Researcher: The target is a carrier domain-containing protein from Kangiella: MTFLYKLIVLCQEYEIIPKDNIEQQLDADLLEAGIIDSMGVVLFQELLSEKFDIDVPTEKFIIELRTLRAISDYVQLQLTEEELELACA

The starting nanobody, numbered sequentially, is: QVQLVESGGGLVQAGGSLRLSCAASRRLDGFKAVAWFRQAPGKEREFVAKITRRTGRTTYGDSVKGRFTISRDNAEYLVYLQMDSLKPEDTAVYYCAAQEFLNWGDEPEDFGYWGQGTQVTVSS

The predicted pose of the binder on its target:
């Protein structure tokens, strides 16, 4: 299982993104498409901090990390190989 | 698998200080966090302090905030709890616990690995 799909499941469990049909929206702009709003950014930040011990500034979400795939790629760069193996198991 | 061993407990007078150490059998860089819990007789285990591995963020229980400081060494084999301004209410067995990467939270069930504990007794 890829890290992207594990992240999607976590986001759905935290109620950050909808539980239905998200696979067709992996490259959709989360803010422009209305998938998340400013509260959703805060919840995403809390998820990443609590689950992965990663602090992502709000500016990074607004400017760079606009899709689920982009967020997943960014998080993977912060994790060790061991942490990725644990997350994807 | 990790084995955790606490040390540094003992008898101390109220107002005194004590430093606890938690030694790990391997590097803790594979775990998300290390925490201290304590258990007084007849009570449930109480969260004391937590330090996360990557960011080093610390969290403290309300009853110890401002008096206790959690820290770790650079080699990631040791975690410390500096306890200042000790009160008789701090008397307990203190446990070191490690949190696996996929877990989160500050409850005892959120931690998968535990030491055997060290007794701290604060006399009035």
């Amino acid at each position: 299982m890829t890290f992207l799909y594990k992240l999607i499941v976590l986001c759905q469990e935290y109620e950050i993104i909808p539980k239905d049909n998200i696979e067709q929206q992996l490259d959709a702009d989360l803010l422009e498409a209305g998938i998340i709003d400013s509260m959703g950014v805060v919840l995403f930040q809390e998820l990443l901090s609590e689950k992965f011990d990663i602090d992502v500034p709000t500016e990074k979400f607004i400017i760079e990390l606009r899709t689920l795939r982009a967020i997943s790629d960014y998080v993977q760069l912060q994790l060790t190989e061991e942490e990725l193996e644990l997350a994807c198991a | 698998q990790v084995q955790l061993v606490e040390s540094g407990g003992g008898l101390v007078q109220a107002g005194g200080s004590l430093r606890l150490s938690c030694a790990a059998s391997r590097r803790l860089d594979g775990f998300k966090a290390v925490a201290w819990f304590r258990q007084a007789p007849g009570k449930e285990r109480e969260f004391v302090a937590k330090i996360t591995r990557r960011t080093g963020r610390t969290t403290y229980g309300d009853s110890v905030k401002g008096r206790f400081t959690i820290s770790r060494d650079n080699a990631e084999y040791l975690v410390y709890l500096q306890m200042d301004s000790l009160k008789p209410e701090d008397t307990a067995v203190y446990y070191c616990a490690a949190q696996e990467f996929l877990n989160w939270g500050d409850e005892p069930e959120d931690f998968g690995y535990w030491g055997q504990g060290t007794q701290v007794t604060v006399s009035s």

Modeller: All structures and binding outcomes here are computed predictions, not measurements.

Researcher: After Thr52Ala, Phe101Glu and Leu102Ala, does the nanobody bind more or less avidly?

Modeller: Far less avidly, by prediction. Originally, binder Thr52 hydrogen-bonds to target Asp53, Phe101 rests against target Phe52, Leu79, Glu83 and Leu86, and Leu102 against target Leu86 and Ala87. No reliable pose emerges, and the mutations' effects cannot be separated. The start remains the incumbent, the basis for new designs until one beats it.

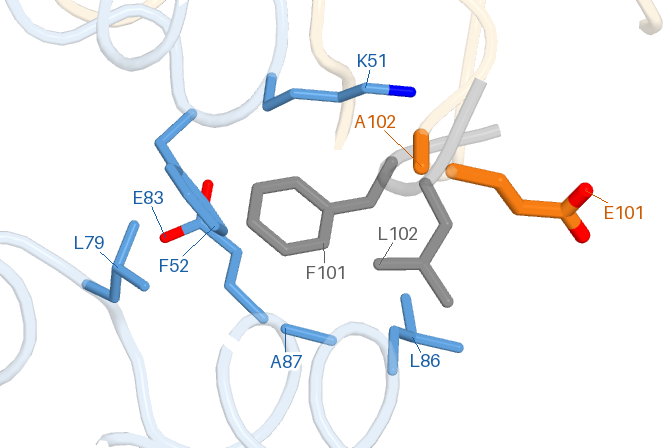
Phe101Glu and Leu102Ala near target Phe52 and Leu86, with old side chains gray, new ones orange and target residues blue. Each close-up shows one of several predicted models, with close polar atoms joined by dashes; the text counts only contacts that most of the models share.

Researcher: Is Arg57Lys enhancing, neutral or detrimental for affinity?

Modeller: Neutral, as modelled, so it is dropped. Arginine hydrogen-bonds to target Ser49, whereas lysine only grazes it, suggesting that bond matters little here.

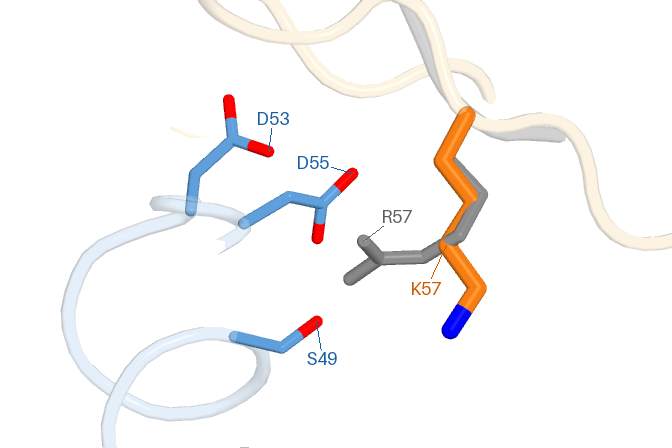
Arg57Lys near target Ser49, Asp53 and Asp55.

Researcher: Is Arg57Leu with Leu102Asp predicted to improve on the incumbent?

Modeller: No, a step backward, with no dependable pose. Leucine cannot keep the side-chain bond to target Ser49, and aspartate puts charge where leucine meets target Leu86 and Ala87. Either could contribute.

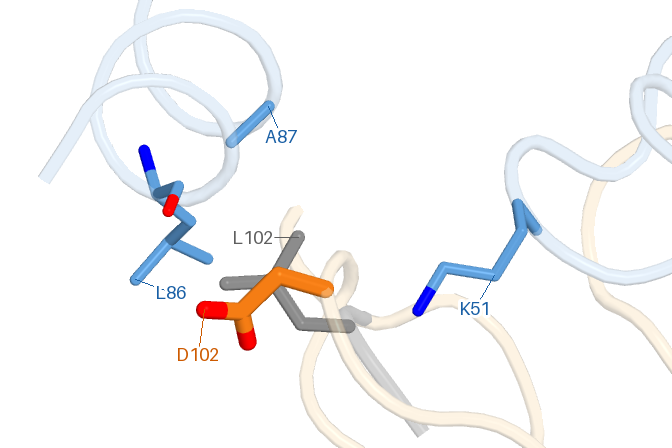
Leu102Asp near target Lys51, Leu86 and Ala87.

Researcher: Would Trp104Val hurt the binder's grip?

Modeller: No, the predicted grip improves, and this becomes the incumbent. In the binder's CDR3 loop, tryptophan lies against target Tyr14 and Lys51, while valine meets Glu50 and Lys51. The compact side chain may fit this helix better.

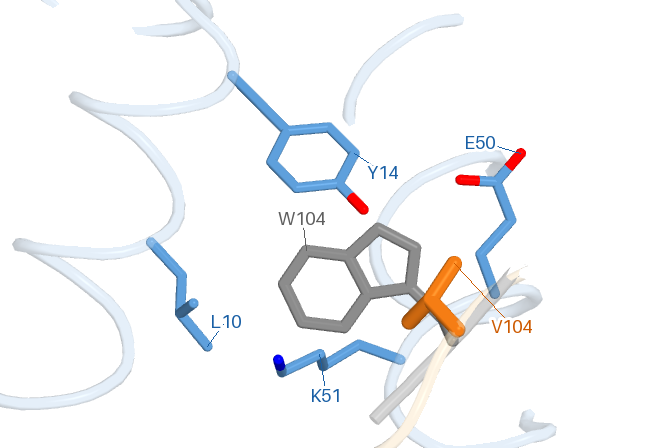
Trp104Val near target Tyr14, Glu50 and Lys51.

Researcher: Would Arg53Tyr, Thr55His and Arg57Tyr together help or hurt?

Modeller: Hurt badly, the predictions say. In the incumbent's CDR2, Arg53 and Arg57 form salt bridges with target Glu83 and Asp55 respectively, and Thr55 hydrogen-bonds to target Asp53. The new pose is uncertain, but bulky rings and less positive charge plausibly suit this acidic patch poorly.

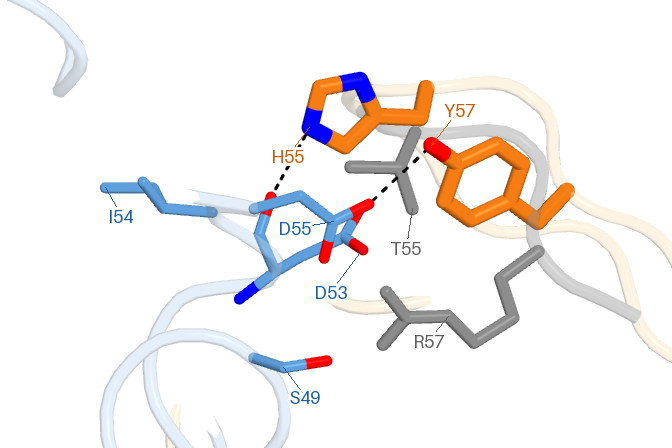
Thr55His and Arg57Tyr near target Ser49, Asp53 and Asp55.

Researcher: Does Leu102Tyr leave the target more firmly bound?

Modeller: No, less firmly, as computed. Tyrosine reaches target Lys6, Leu10 and Phe52, hydrogen-bonding to Lys6. But target Lys51 loses its hydrogen bonds with binder Lys32 and the backbone of residue 102, which may outweigh the gains.

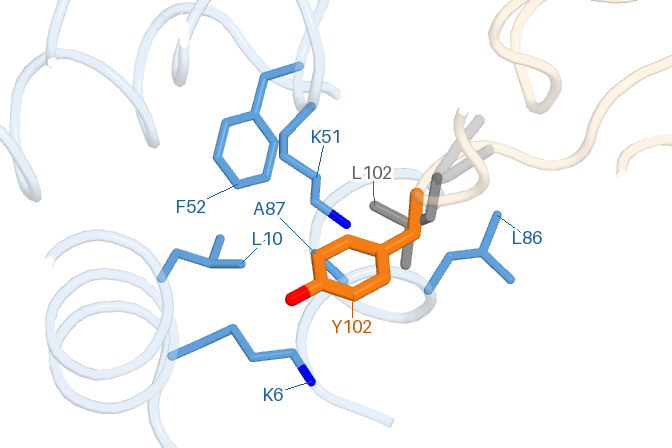
Leu102Tyr near target Lys6, Leu10, Lys51 and Phe52.

Researcher: After Phe101Asp, Leu102Tyr and Asn103Ala, is binding more or less avid?

Modeller: Much less avid in the prediction, with no trustworthy pose. Binder Asn103 only brushes target Glu50 beforehand. Tyrosine is already unfavorable alone, and aspartate may add a penalty by bringing charge to target Phe52 and Leu86, beside acidic Glu83.

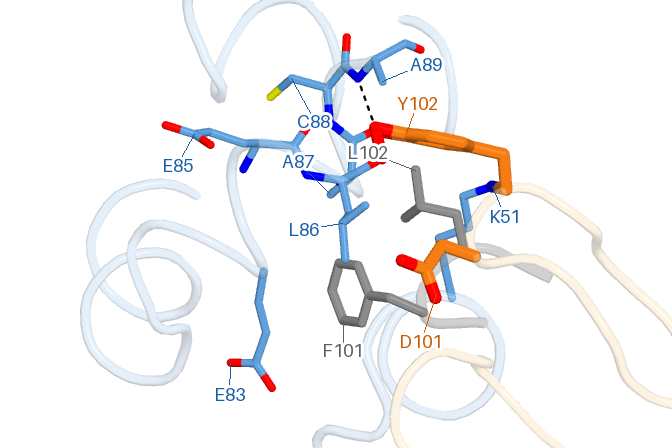
Leu102Tyr and Phe101Asp near target Lys51, Glu83 and Leu86.

Researcher: How would you classify Arg57Thr with Phe101Ser?

Modeller: Detrimental to predicted affinity. Threonine gives up arginine's links to target Ser49 and Asp55, while serine keeps only target Phe52 from phenylalanine's patch. A new backbone hydrogen bond from binder Asp29 to target Thr80 apparently cannot compensate.

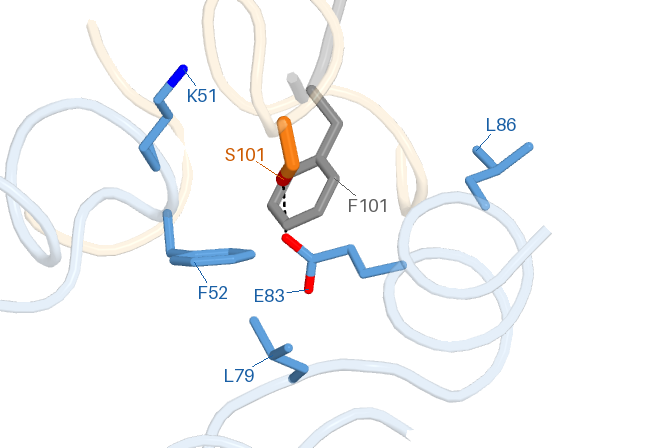
Phe101Ser near target Phe52, Leu79 and Leu86.

Researcher: Is Val104Tyr predicted to be an improvement?

Modeller: No, a step backward. Tyrosine keeps valine's contact with target Lys51 but loses Glu50, and binder Leu102 loses its hold on target Lys51. As with tryptophan, a large ring seems to fit less well.

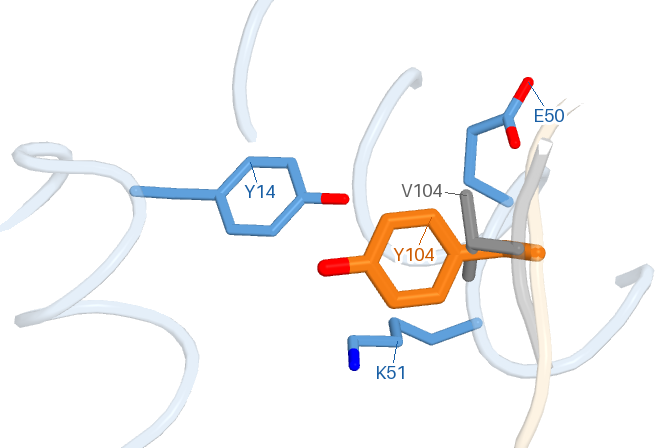
Val104Tyr near target Tyr14, Glu50 and Lys51.

Researcher: Would Phe31Ile weaken the grip?

Modeller: No, it is expected to strengthen it, and is carried forward. Neither residue at this CDR1 position touches the target consistently. Binder Leu102 shifts its packing from target Lys51 to Phe52, but the contacts do not clearly explain the gain.

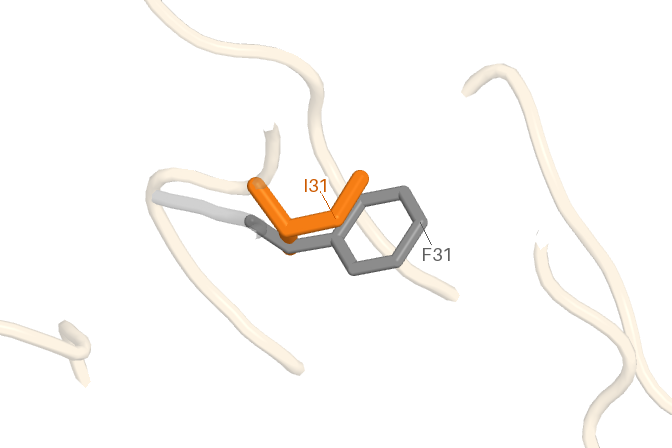
Phe31Ile, with no target residue close enough to draw.

Researcher: Would Thr52Ile, Arg54Ala and Leu102Met help or hurt?

Modeller: Hurt greatly, as modelled, leaving the pose unresolved. Isoleucine lacks the hydroxyl that bonds to target Asp53. Alanine cannot reproduce arginine's salt bridge to target Glu83 or its bonds to the target backbone at Phe52, Asp53 and Gln78. These are plausible causes, though methionine's share is unknown.

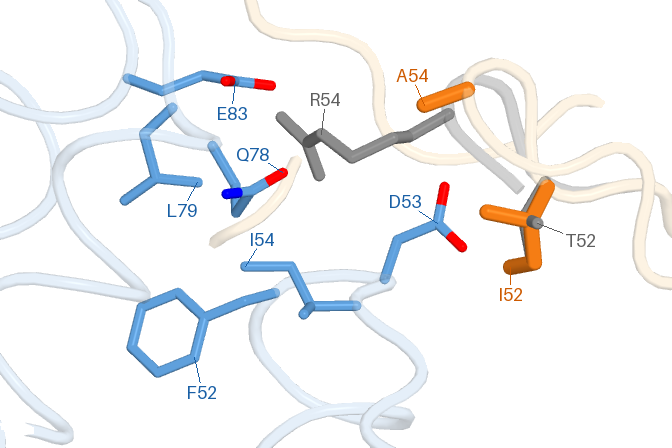
Arg54Ala and Thr52Ile overlaid on the earlier pose, near target Asp53, Gln78 and Glu83.

Researcher: Does Arg57Lys with Phe101Leu hold the target more firmly than the incumbent?

Modeller: Yes, more firmly by prediction, and both are kept. Lysine preserves the links to target Ser49 and Asp55. Leucine retains target Phe52 and Glu83 but leaves Leu79 and Leu86, while binder Leu102 gains a backbone-to-backbone bond with target Lys51. Perhaps the smaller residue lets CDR3 settle, though its effect is not isolated.

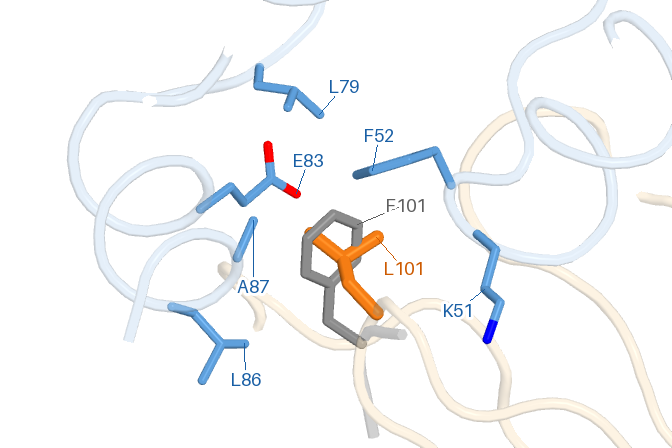
Phe101Leu near target Phe52, Leu79, Glu83 and Leu86.

Researcher: After Lys32Gly, Glu100Gly and Val104Tyr, is binding more or less avid?

Modeller: Far less avid, computationally, with no convincing pose. Binder Lys32 bonds to the backbone of target Glu50, and binder Glu100 leans on target Leu86. Glycines remove those side chains and may loosen the loops, compounding a tyrosine already unfavorable alone.

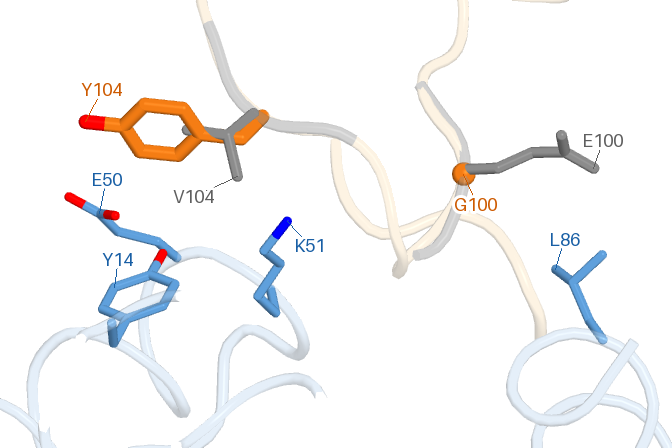
Val104Tyr and Glu100Gly overlaid on the earlier pose, near target Glu50, Lys51 and Leu86.

Researcher: Are Arg26Asn, Gly30Tyr and Glu100Lys together enhancing, neutral or detrimental?

Modeller: Enhancing for predicted affinity, so all join the incumbent. Binder position 26 has no stable target contact either way. Tyrosine rests on target Leu86, which glycine scarcely reaches. Lysine keeps glutamate's contact with Leu86, and its charge may better suit that acidic helix. Individual credit is unclear.

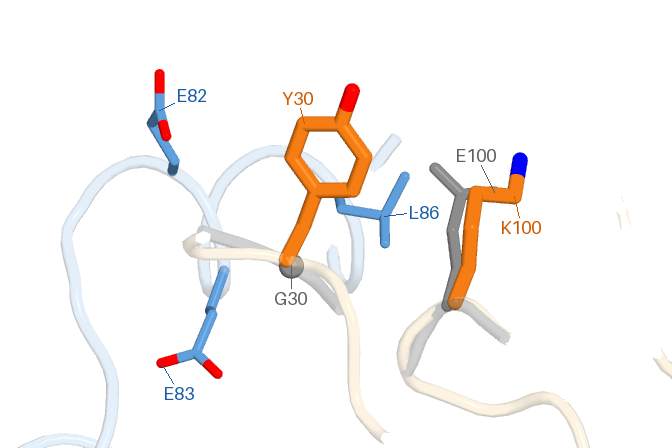
Gly30Tyr and Glu100Lys near target Glu82, Glu83 and Leu86.

Researcher: Is combining Lys57Arg, Leu101Phe and Val104Trp predicted to be an improvement?

Modeller: No, a large step backward. Arginine makes the same contacts as lysine, phenylalanine regains target Leu79 and Leu86, and tryptophan loses target Glu50. Binder Lys32 also leaves target Phe52. Restoring these starting residues may crowd CDR3, despite phenylalanine's wider reach.

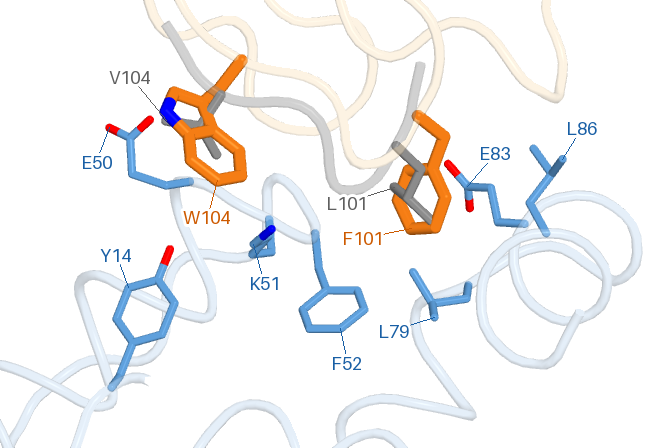
Leu101Phe and Val104Trp near target Glu50, Lys51, Phe52 and Leu86.

Researcher: Would Tyr30Met hurt the grip?

Modeller: Yes, it is expected to weaken binding. Methionine lies against target Glu82 instead of Leu86, and binder Asp29 loses its packing there. The ring probably covers the hydrophobic leucine better.

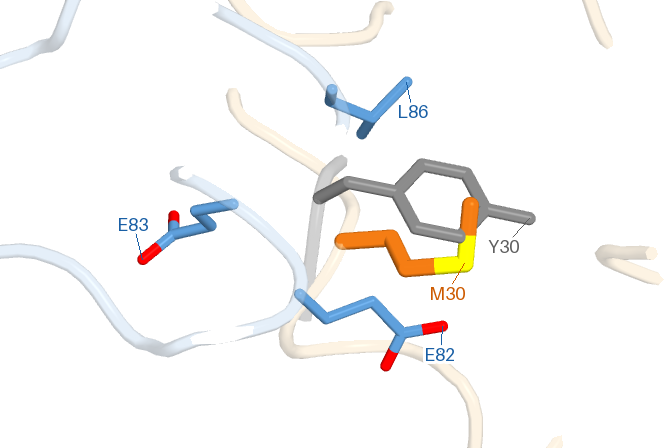
Tyr30Met near target Glu82, Glu83 and Leu86.

Researcher: Would Arg53Lys help or hurt?

Modeller: Neither, really, in the prediction, so arginine stays. Both residues bond to target Asp53 through their own backbone and carry the same charge, which probably explains the tolerance.

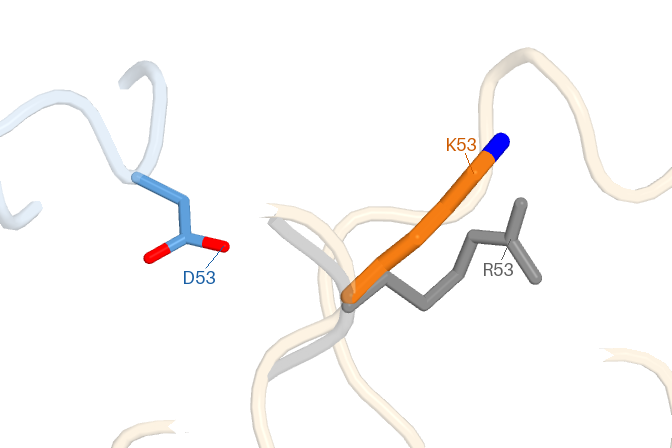
Arg53Lys beside target Asp53.

Researcher: Which design is best overall?

Modeller: The one carrying Arg26Asn, Gly30Tyr, Phe31Ile, Arg57Lys, Glu100Lys, Phe101Leu and Trp104Val, predicted to bind far better than the start: QVQLVESGGGLVQAGGSLRLSCAASNRLDYIKAVAWFRQAPGKEREFVAKITRRTGKTTYGDSVKGRFTISRDNAEYLVYLQMDSLKPEDTAVYYCAAQKLLNVGDEPEDFGYWGQGTQVTVSS

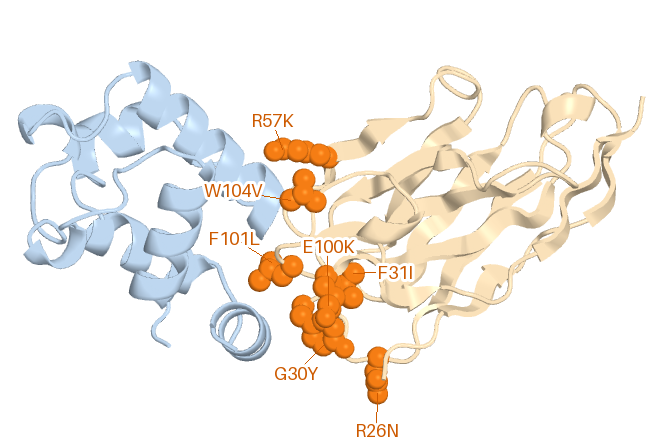
The final complex, with the target pale blue, the binder pale orange and side chains that differ from the start as orange spheres.

Researcher: What does this target want from a binder?

Modeller: The predictions favor a polar, positively charged CDR2. Binder Thr52 and Thr55 hydrogen-bond to target Asp53, Arg54 engages the target's backbone and Glu83, and lysine or arginine at 57 pairs with target Asp55. In CDR1, Arg27 pairs with target Glu82, Lys32 bonds to the backbone of target Glu50, and Tyr30 covers target Leu86. Isoleucine is preferred to phenylalanine at 31, for unclear reasons.

In CDR3, they favor aliphatic side chains, with Leu101, Leu102 and Val104 covering the target helices around Lys51, Phe52 and Ala87. They disfavor large rings at binder position 104 and tyrosine at 102. Acidic residues at 101 or 102, and stripping CDR2 of its charges and hydroxyls, also look worth avoiding, though that evidence comes only from combined mutations.